# Mutating an antibody Fv against a Bet v I-type protein from Morella rubra

A tyrosine in the last helix of the target, a Bet v I/Major latex protein domain-containing protein from Morella rubra, lay where both antibody chains met the site. Around it were hydrophobic side chains, several lysines and the small residues of the C-terminus.

Target sequence: MAQLGKLQLKVAIKSPADKFFGFFKNNMTRFVQIFPEYFKSVEILGGGVEIEEGSVVSSRSTPMTAKAKFGDVDSESRSMTFTVIDGDILKLYKTFKANLQVTGSGYANWVIEYEKVNDSAPDPEIYKDMSAKVSKGVDAYLTGA

Starting Fv: VH: QVQLQESGAELVRPGASVKLSCKASGYTSTDDNANWVKQRPGQGLEWIGNIFTYNDDTNYNQKFKDKATLTVDKSSNTAYIQLSSPTSEDSAVYYCTRHNDGEDYWGQGTTLTVSA VL: DIQLTQSPALMSASPGEKVTMTCSASSSLFFLYWYQQKPRSSPKPWIYLTSNLASGVPARFSGSGSGTSYSLTISSMEAEDAATYYCQQATDSPLTFGGGTKLELK

Predicted structure:
Amino acid sequence: MAQLGKLQLKVAIKSPADKFFGFFKNNMTRFVQIFPEYFKSVEILGGGVEIEEGSVVSSRSTPMTAKAKFGDVDSESRSMTFTVIDGDILKLYKTFKANLQVTGSGYANWVIEYEKVNDSAPDPEIYKDMSAKVSKGVDAYLTGA
Amino acid sequence: QVQLQESGAELVRPGASVKLSCKASGYTSTDDNANWVKQRPGQGLEWIGNIFTYNDDTNYNQKFKDKATLTVDKSSNTAYIQLSSPTSEDSAVYYCTRHNDGEDYWGQGTTLTVSA
Amino acid sequence: DIQLTQSPALMSASPGEKVTMTCSASSSLFFLYWYQQKPRSSPKPWIYLTSNLASGVPARFSGSGSGTSYSLTISSMEAEDAATYYCQQATDSPLTFGGGTKLELK
């Protein structure tokens, strides 16, 4: 079935791997300040995050919402999973999750796994592009370079 | 309190290599990014380059690639810039800056004068 | 290299006037920094992440913008605001500064 899919990307980072991972683990509310075009609001909910997308994320007339829970958080391997559990994004995808792993060798590795609600749903390339931009911007913020 | 203390003013002859220093204190972590910025009298700011203290990785503005060498001594938390073959064009104030977890700190600047 | 163009290079304002200066980037940025520099002093961090005031910066200052177009605004000019203001990008290496806007008291 052409409705199941997987996107991967690898982003070089200059920050110490633990600081970069720790930003996603502990500081996602700052995304609104760093990336106002991608994140209109970010709220931490015990063990998860609720996101309202900025207008630039989509060519649609209204912003999309997503509620995700954290899963599989492993500080030693610097890995965590965001699993969408609610929100407007589920109008396009039956399932949607993203895994971040930050390597000691200086890479942020993202894996996005999804199932489309039907064949007319787009491949989620905009979310892959968002993950790349967010990774580069977090790195720029942390290093000040 | 984070403090950046830059070395004192320098007067050097053309061609005499010079090394400026920037000591940081008041940090609880030494995983920072040390930058150097040049400002000639009455002119704007130019980024020379940076060095990451945790892995010694350096990045240079290509304009300064053959002029400046950046190093760090982790044990004293001191960053250095060495200027090779200085000329009158190198006469400027040199600022040390440090960036750590989104915080931006500037030293007082070191005036370098290259005599004729 | 990302070039930053500040406009105007020189401006003056009377006490109480609204002041707006701009910084244009040759390509899209994540965010912009602003610095204030007075004669014989080091640059001081003034605005970070486009719109956030550094510690000790008066509330009359604000920053805005996105993409390639950014501005610094003073809602009501004070004599102490006379200085040169520089914008800086950290989106791409090499880091670059704008040429500065010199703000004088009229």
């Amino acid at each position: 079935m052409a409705q199941l899919g997987k996107l991967q990307l690898k982003v070089a980072i200059k920050s110490p791997a633990d600081k970069f991972f720790g930003f996603f683990k502990n500081n996602m509310t700052r995304f609104v300040q760093i990336f106002p075009e991608y994140f209109k609001s970010v709220e931490i909910l015990g063990g998860g995050v609720e996101i309202e997308e900025g207008s630039v994320v989509s060519s649609r007339s209204t912003p999309m919402t997503a509620k995700a829970k954290f899963g599989d958080v492993d500080s030693e391997s610097r890995s965590m999973t965001f699993t969408v559990i609610d929100g407007d994004i589920l109008k396009l995808y039956k399932t949607f999750k993203a895994n971040l792993q930050v390597t000691g060798s200086g890479y942020a590795n993202w894996v996005i796994e999804y199932e489309k609600v039907n064949d007319s749903a787009p491949d989620p390339e905009i979310y892959k592009d968002m993950s790349a931009k967010v990774s580069k911007g977090v790195d720029a913020y942390l290093t000040g370079a | 309190q984070v403090q950046l203390q830059e070395s004192g003013a320098e007067l050097v002859r053309p061609g005499a290599s010079v090394k400026l220093s920037c000591k940081a204190s008041g940090y609880t972590s030494t995983d920072d990014n040390a930058n150097w910025v040049k400002q000639r009298p009455g002119q704007g700011l130019e980024w020379i380059g940076n060095i990451f203290t945790y892995n010694d990785d350096t990045n240079y503005n290509q304009k300064f690639k053959d002029k400046a060498t950046l190093t760090v001594d982790k044990s004293s938390n001191t960053a250095y810039i060495q200027l090779s073959s200085p000329t009158s064009e190198d006469s400027a104030v040199y600022y040390c800056t440090r960036h750590n977890d989104g915080e931006d700190y500037w030293g007082q600047g070191t005036t370098l004068t290259v005599s004729a | 290299d990302i070039q930053l163009t500040q406009s105007p290079a020189l401006m003056s304002a009377s006490p109480g006037e609204k002041v707006t200066m701009t910084c244009s980037a040759s390509s899209s940025l994540f965010f912009l920094y602003w610095y204030q520099q007075k004669p014989r002093s080091s640059p001081k961090p003034w605005i970070y992440l486009t719109s956030n005031l550094a510690s000790g910066v008066p509330a009359r200052f604000s920053g805005s913008g996105s993409g390639t177009s950014y501005s610094l605004t003073i809602s009501s000019m004070e004599a102490e605001d006379a200085a040169t203001y520089y914008c800086q990008q950290a989106t791409d290496s090499p880091l670059t500064f704008g040429g500065g806007t010199k703000l004088e008291l009229k």

All structures and binding effects described here were predicted by computation, and none is an experimental result. Numbering runs sequentially along each chain, not by an antibody scheme.

At the start, heavy-chain Asp31, Asn33, Tyr54 and His99 hydrogen-bonded to the target, and heavy-chain Asp101 formed a salt bridge with target Lys19. Light-chain Phe30, Phe31 and Leu49 covered a patch including target Ile34, Phe35 and Tyr141. Each step was built on, and compared with, the best design so far, called the reference.

## 1. Heavy-chain D31N+F52Y

D31N+F52Y was predicted to be strongly deleterious and was dropped. Heavy-chain Asn31 rested against target Pro16 and Lys19 without the aspartate's backbone hydrogen bond, while heavy-chain Tyr52 packed as the phenylalanine had. Light-chain Asn52 lost its bond to target Gln33. These modest changes did not explain so large a loss.

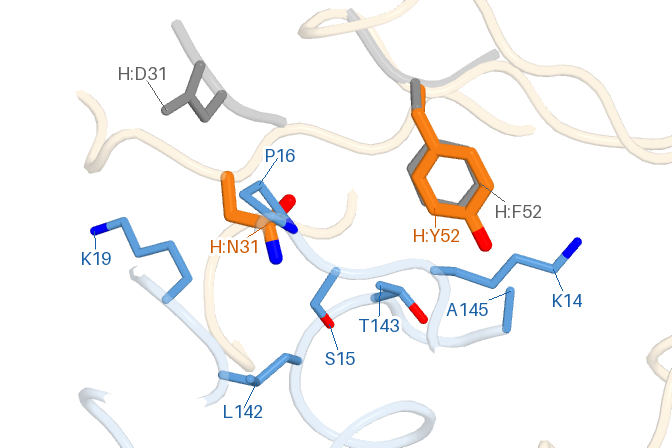
Heavy-chain D31N+F52Y near target Lys14, Pro16, Lys19 and Thr143, with old side chains gray, new ones orange and target residues blue. Only one of the repeated predictions is pictured each time, with dashes for its possible hydrogen bonds; only those that persist from model to model count as bonds in the text.

## 2. Heavy-chain D31E+N33R, light-chain L49F+L95K

These mutations were also predicted to be strongly deleterious, and the complex could not be placed reliably. In the reference, heavy-chain Asn33 bonded to the target Thr143 backbone, and the light-chain leucines met target Ile34, Tyr141 and Ala145. Larger side chains may have crowded these contacts.

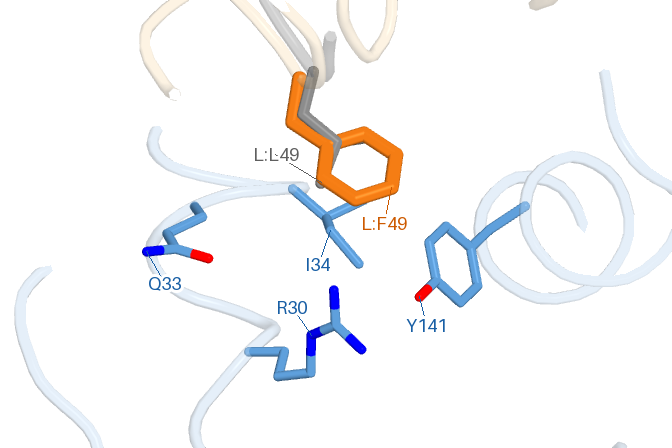
Light-chain L49F beside target Gln33, Ile34 and Tyr141.

## 3. Light-chain L49R+T91I

The prediction for L49R+T91I was strongly deleterious, again without a dependable pose. Light-chain Leu49 had lain against target Ile34 and Tyr141, whereas light-chain Thr91 had no stable partner. A charge on that hydrophobic patch was a plausible cause, though it was not tested alone.

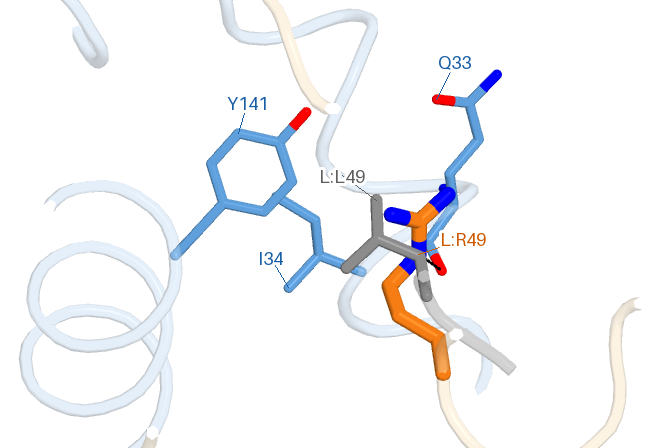
Light-chain L49R beside target Gln33, Ile34 and Tyr141.

## 4. Light-chain A90K+T91S

A90K+T91S was predicted to be beneficial and became the reference. Light-chain Ala90 had touched target Gly144, and the longer lysine also reached Ala145. Light-chain residue 91 still made no lasting contact. Light-chain Phe31 moved from target Ile34 toward Phe35 and Lys133, and heavy-chain Asp31 lost its bond to target Lys19. Better coverage of the target's tail may have supplied the gain.

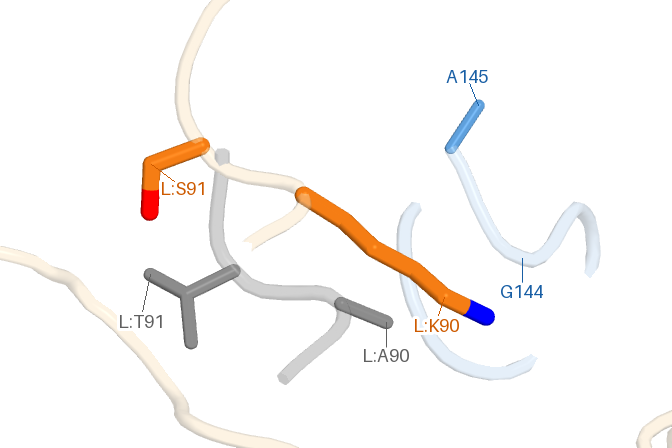
Light-chain A90K+T91S near target Gly144 and Ala145.

## 5. Heavy-chain F52I+Y54V, light-chain Y48N+K90R

This set was predicted to be deleterious and was not kept. Heavy-chain Ile52 retained target Lys14 but lost Thr143 and Ala145, and heavy-chain Val54 lacked the tyrosine's bond to the target Lys14 backbone. Light-chain framework residue 48 lost its packing with target Tyr141. Light-chain Arg90 gained a bond to the target Gly144 backbone, apparently too little to offset the missing rings.

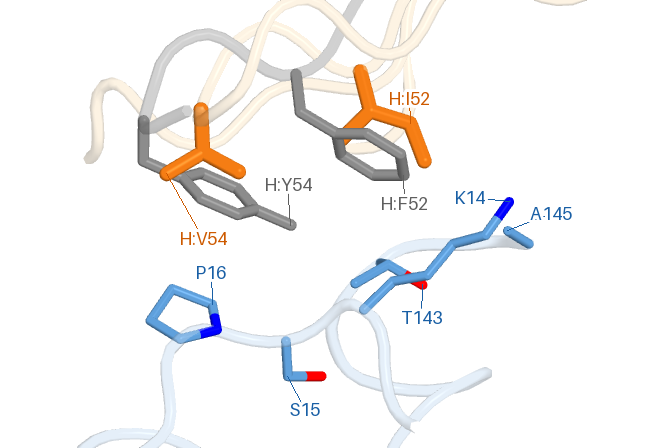
Heavy-chain F52I+Y54V near target Lys14, Pro16, Thr143 and Ala145.

## 6. Heavy-chain Y54E, light-chain F31W

Y54E with F31W was predicted to be deleterious, so the reference stood. Heavy-chain Glu54 traded target Lys14 and Pro16 for a salt bridge with Lys19. Light-chain Trp31 spread over target Ile34, Phe35, Gly137, Ala140 and Tyr141 and bonded to the Ile34 backbone. The pose shifted, suggesting that these contacts came at the expense of the heavy chain's fit.

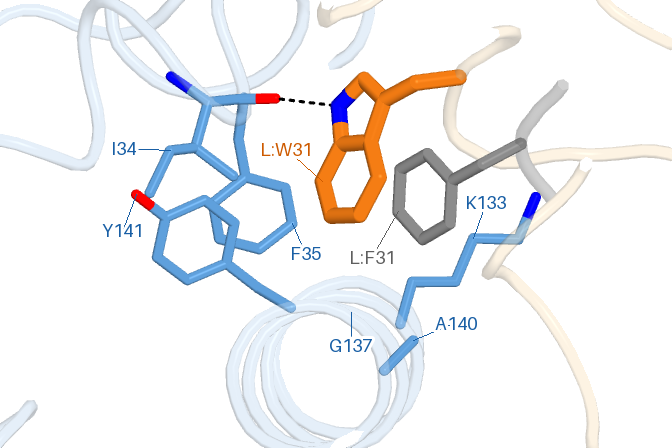
Light-chain F31W among target Ile34, Phe35, Ala140 and Tyr141.

## 7. Heavy-chain H99E, light-chain F30D

H99E with F30D was predicted to be neutral and was not carried forward. Heavy-chain Glu99 lost the histidine's bond to the target Tyr141 backbone. Light-chain Asp30 exchanged packing against target Lys133 and Lys136 for a salt bridge with Lys136. Heavy-chain Asn100 and Asp101 gained hydrogen bonds, so gains and losses may have cancelled.

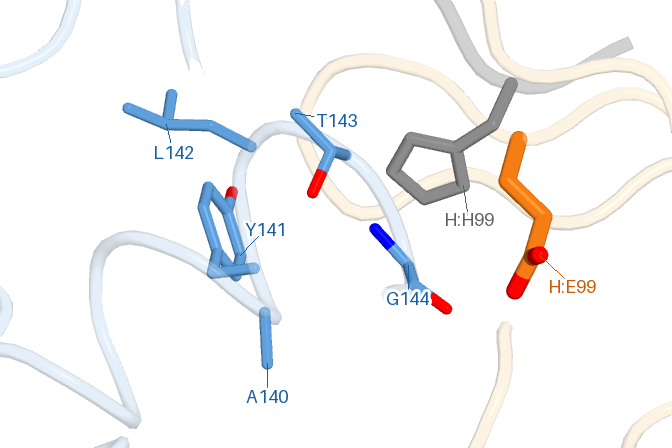
Heavy-chain H99E near target Tyr141, Thr143 and Gly144.

## 8. Heavy-chain F52Y+Y54W+E103L+D104S

Predicted to be beneficial, this combination became the reference. Heavy-chain Tyr52 stayed on target Lys14 and added a hydrogen bond to the Ala145 backbone. Heavy-chain Trp54 kept the bond to the target Lys14 backbone and extended its packing from Pro16 to Lys14 and Thr143. Large rings bearing hydrogen-bond donors seemed to suit this exposed backbone. Heavy-chain residues 103 and 104 made no persistent contact, but could have acted indirectly.

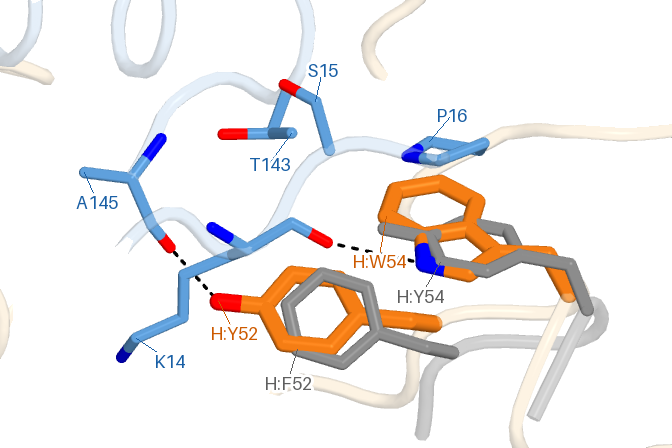
Heavy-chain F52Y+Y54W near target Lys14, Pro16, Thr143 and Ala145.

## 9. Light-chain L49I+D92F

L49I+D92F was predicted to be beneficial, and both mutations joined the reference. Light-chain Ile49 met target Tyr141 as leucine had, and light-chain Phe92 only grazed target Ala145, like the aspartate. Heavy-chain Asn100 gained a hydrogen bond to target Lys19, but contacts at the mutated positions did not explain the improvement.

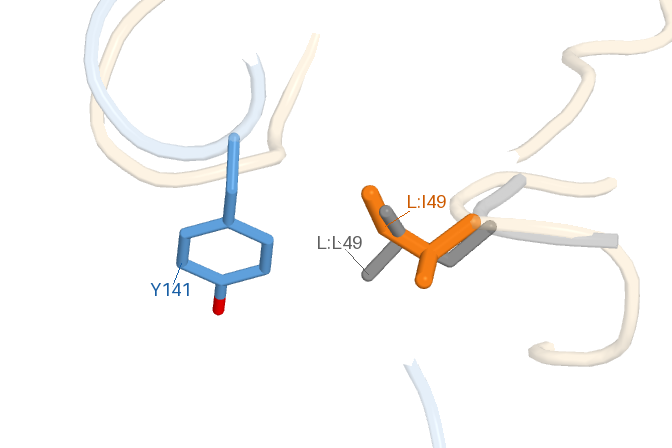
Light-chain L49I beside target Tyr141.

## 10. Heavy-chain D31W+N100D+D101P, light-chain N52Y

Together these were predicted to be deleterious and were discarded. Heavy-chain residues 100 and 101 lost their polar links to target Lys19. Proline, which has no backbone NH, also lost the bond to target Leu142, and neighbouring heavy-chain Gly102 lost its bond to target Tyr141. This probably outweighed the added packing of heavy-chain Trp31 and a bond from light-chain Tyr52 to target Gln33.

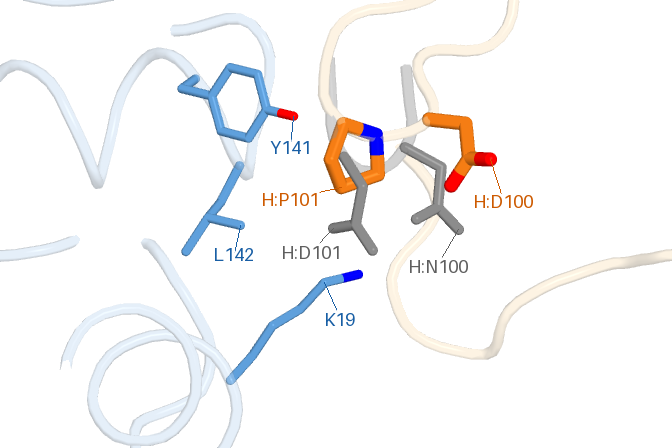
Heavy-chain N100D+D101P near target Lys19, Tyr141 and Leu142.

## 11. Light-chain F31Y+F92N

F31Y+F92N was predicted to be deleterious, leaving the reference unchanged. Light-chain Tyr31 gained a bond to the target Tyr141 backbone but lost Ala140, while light-chain Asn92 remained marginal at target Ala145. Burying a hydroxyl on a nonpolar patch may have cost more than the bond returned.

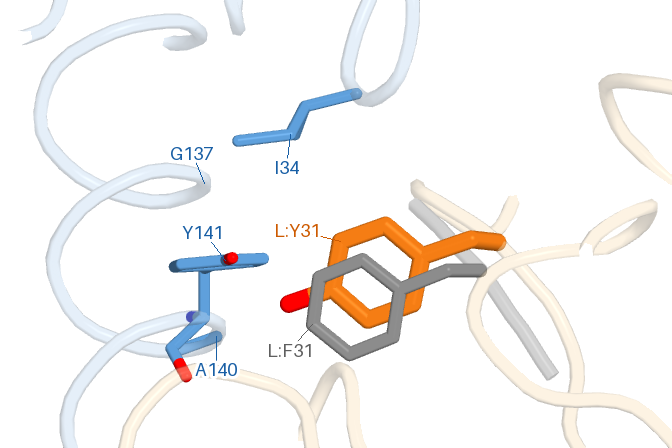
Light-chain F31Y near target Ile34, Ala140 and Tyr141.

## 12. Heavy-chain D101N, light-chain F31N

This pair was predicted to be strongly deleterious and gave no trustworthy pose. It removed both the heavy-chain charge paired with target Lys19 and the light-chain ring covering target Ile34, Ala140 and Tyr141. Either loss could have been responsible.

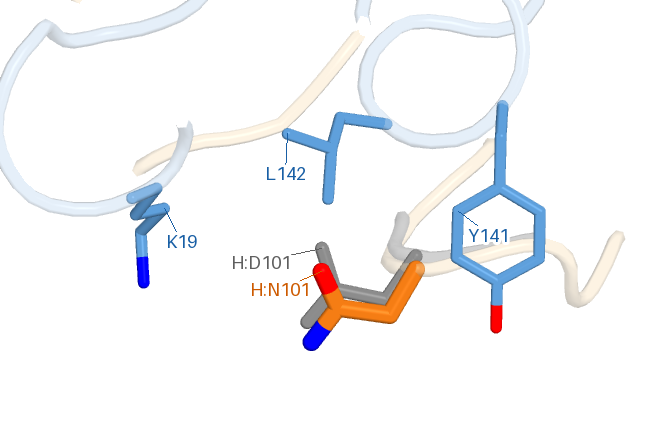
Heavy-chain D101N near target Lys19, Tyr141 and Leu142.

## 13. Heavy-chain Y52F, light-chain I49L

Restoring these starting residues was predicted to be deleterious, so the reference held. Heavy-chain Phe52 added packing with target Thr143, and light-chain Leu49 with target Gln33, but the bond to the target Ala145 backbone disappeared. That pointed to the tyrosine hydroxyl, although the leucine's effect could not be separated.

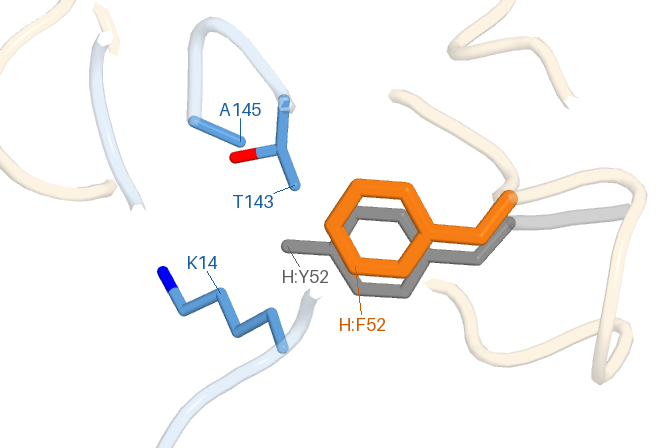
Heavy-chain Y52F near target Lys14, Thr143 and Ala145.

## 14. Heavy-chain N50K, light-chain S91K

The two lysines were predicted to be strongly deleterious, and the pose became uncertain. Heavy-chain Asn50 and light-chain Ser91 had both just brushed target Ala145. There may have been no room for long, charged side chains at these positions.

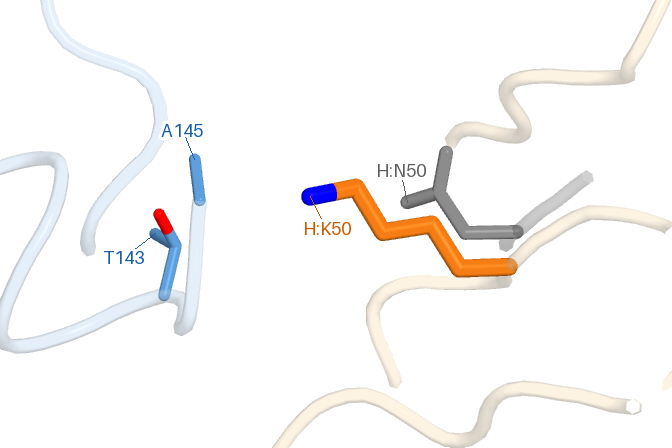
Heavy-chain N50K near target Thr143 and Ala145.

## 15. Heavy-chain N33K+G102W

N33K+G102W was predicted to be strongly deleterious, with no reliable complex. Heavy-chain Asn33 had bonded to the backbone of target Thr143, and heavy-chain Gly102 to that of target Tyr141. Such bonds need a close approach, which larger residues may have blocked.

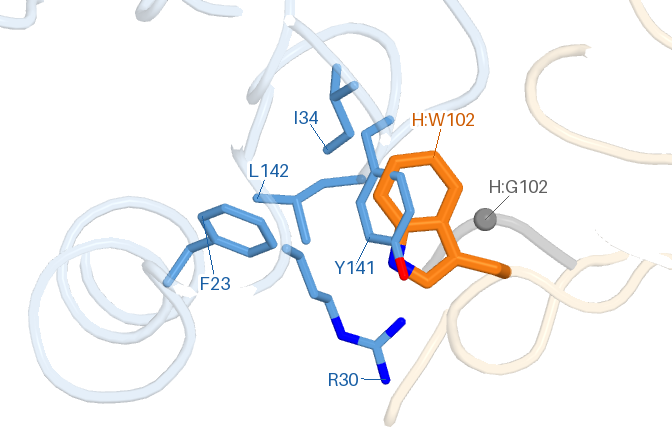
Heavy-chain G102W, laid onto the reference pose, near target Phe23, Arg30, Tyr141 and Leu142.

## 16. Heavy-chain D31Q+H99Q+D101I+G102W

These changes were likewise predicted to be strongly deleterious and left the pose unresolved. Heavy-chain Asp31 had been peripheral, but heavy-chain His99, Asp101 and Gly102 had bonded to the target backbone at Tyr141, Leu142 and Gly144. Disrupting that network and the salt bridge with target Lys19 was a likely cause.

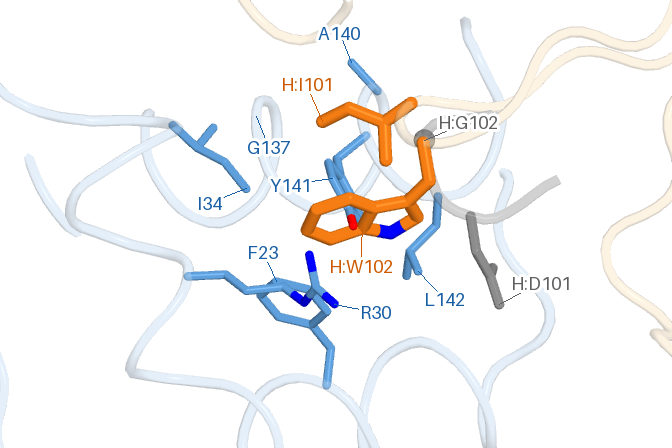
Heavy-chain D101I+G102W, laid onto the reference pose, near target Phe23, Ile34, Tyr141 and Leu142.

## 17. Heavy-chain D31N+Y52F, light-chain F30L+L95M

This step was predicted to be deleterious and was dropped. Light-chain Leu30 kept target Lys136 but lost Phe35, Lys133 and Gly137, and heavy-chain Phe52 again lacked the bond to target Ala145. Heavy-chain Asn31 stayed peripheral, while light-chain Met95 settled against target Ala145. Hydrogen bonds from heavy-chain residues 100 to 102 also vanished, suggesting a wider loosening.

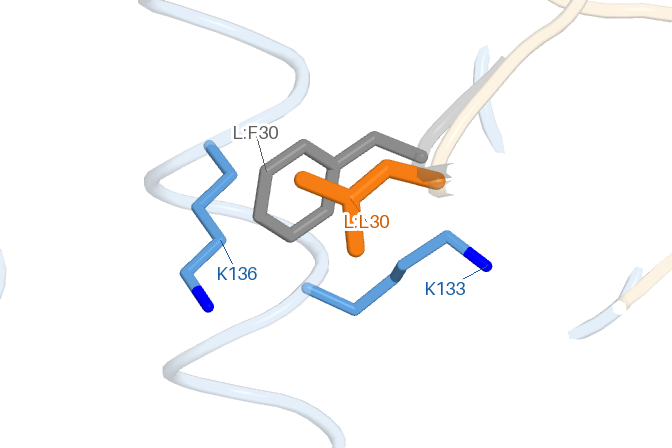
Light-chain F30L near target Lys133 and Lys136, with the old binder laid onto the new pose.

## The resulting design

The best design came from step 9. It carried heavy-chain F52Y+Y54W+E103L+D104S and light-chain L49I+A90K+T91S+D92F, and was predicted to be far better than the start, with a confidently modelled interface.

Final Fv: VH: QVQLQESGAELVRPGASVKLSCKASGYTSTDDNANWVKQRPGQGLEWIGNIYTWNDDTNYNQKFKDKATLTVDKSSNTAYIQLSSPTSEDSAVYYCTRHNDGLSYWGQGTTLTVSA VL: DIQLTQSPALMSASPGEKVTMTCSASSSLFFLYWYQQKPRSSPKPWIYITSNLASGVPARFSGSGSGTSYSLTISSMEAEDAATYYCQQKSFSPLTFGGGTKLELK

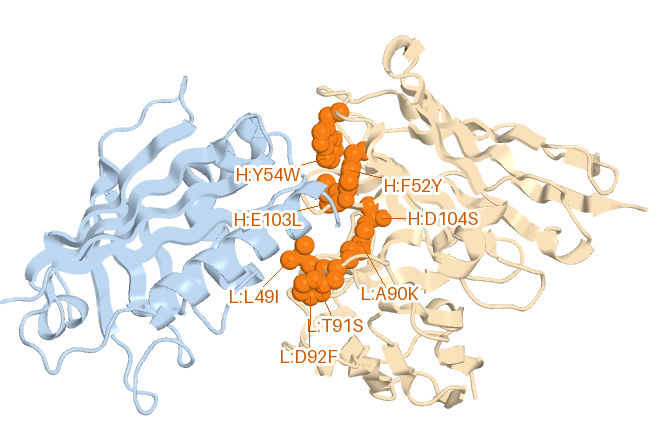
The final complex, with the target pale blue, the binder pale orange and side chains that differ from the start as orange spheres.

## What the target wanted

The predictions favored hydrogen bonds to the target's C-terminal backbone, from Tyr141 to Ala145. Heavy-chain Asn33, Tyr52, His99, Asp101 and Gly102 supplied them, while heavy-chain Asn100 and the acidic Asp101 engaged target Lys19. Beside target Lys14 and Pro16, aromatic hydrogen-bond donors fared best: tyrosine at heavy-chain 52 together with tryptophan at 54.

On the light chain, the predictions favored phenylalanines at 30 and 31 against the target helices, an aliphatic residue at 49 on target Tyr141, and lysine at 90 beside target Gly144.

They disfavored designs with bulky or long charged residues at heavy-chain 33, 50 and 102, positive charge at light-chain 49 or 91, or no aspartate at heavy-chain 101. Extra contacts alone did not ensure a predicted gain. Because every step combined mutations, these single-position preferences remained inferences.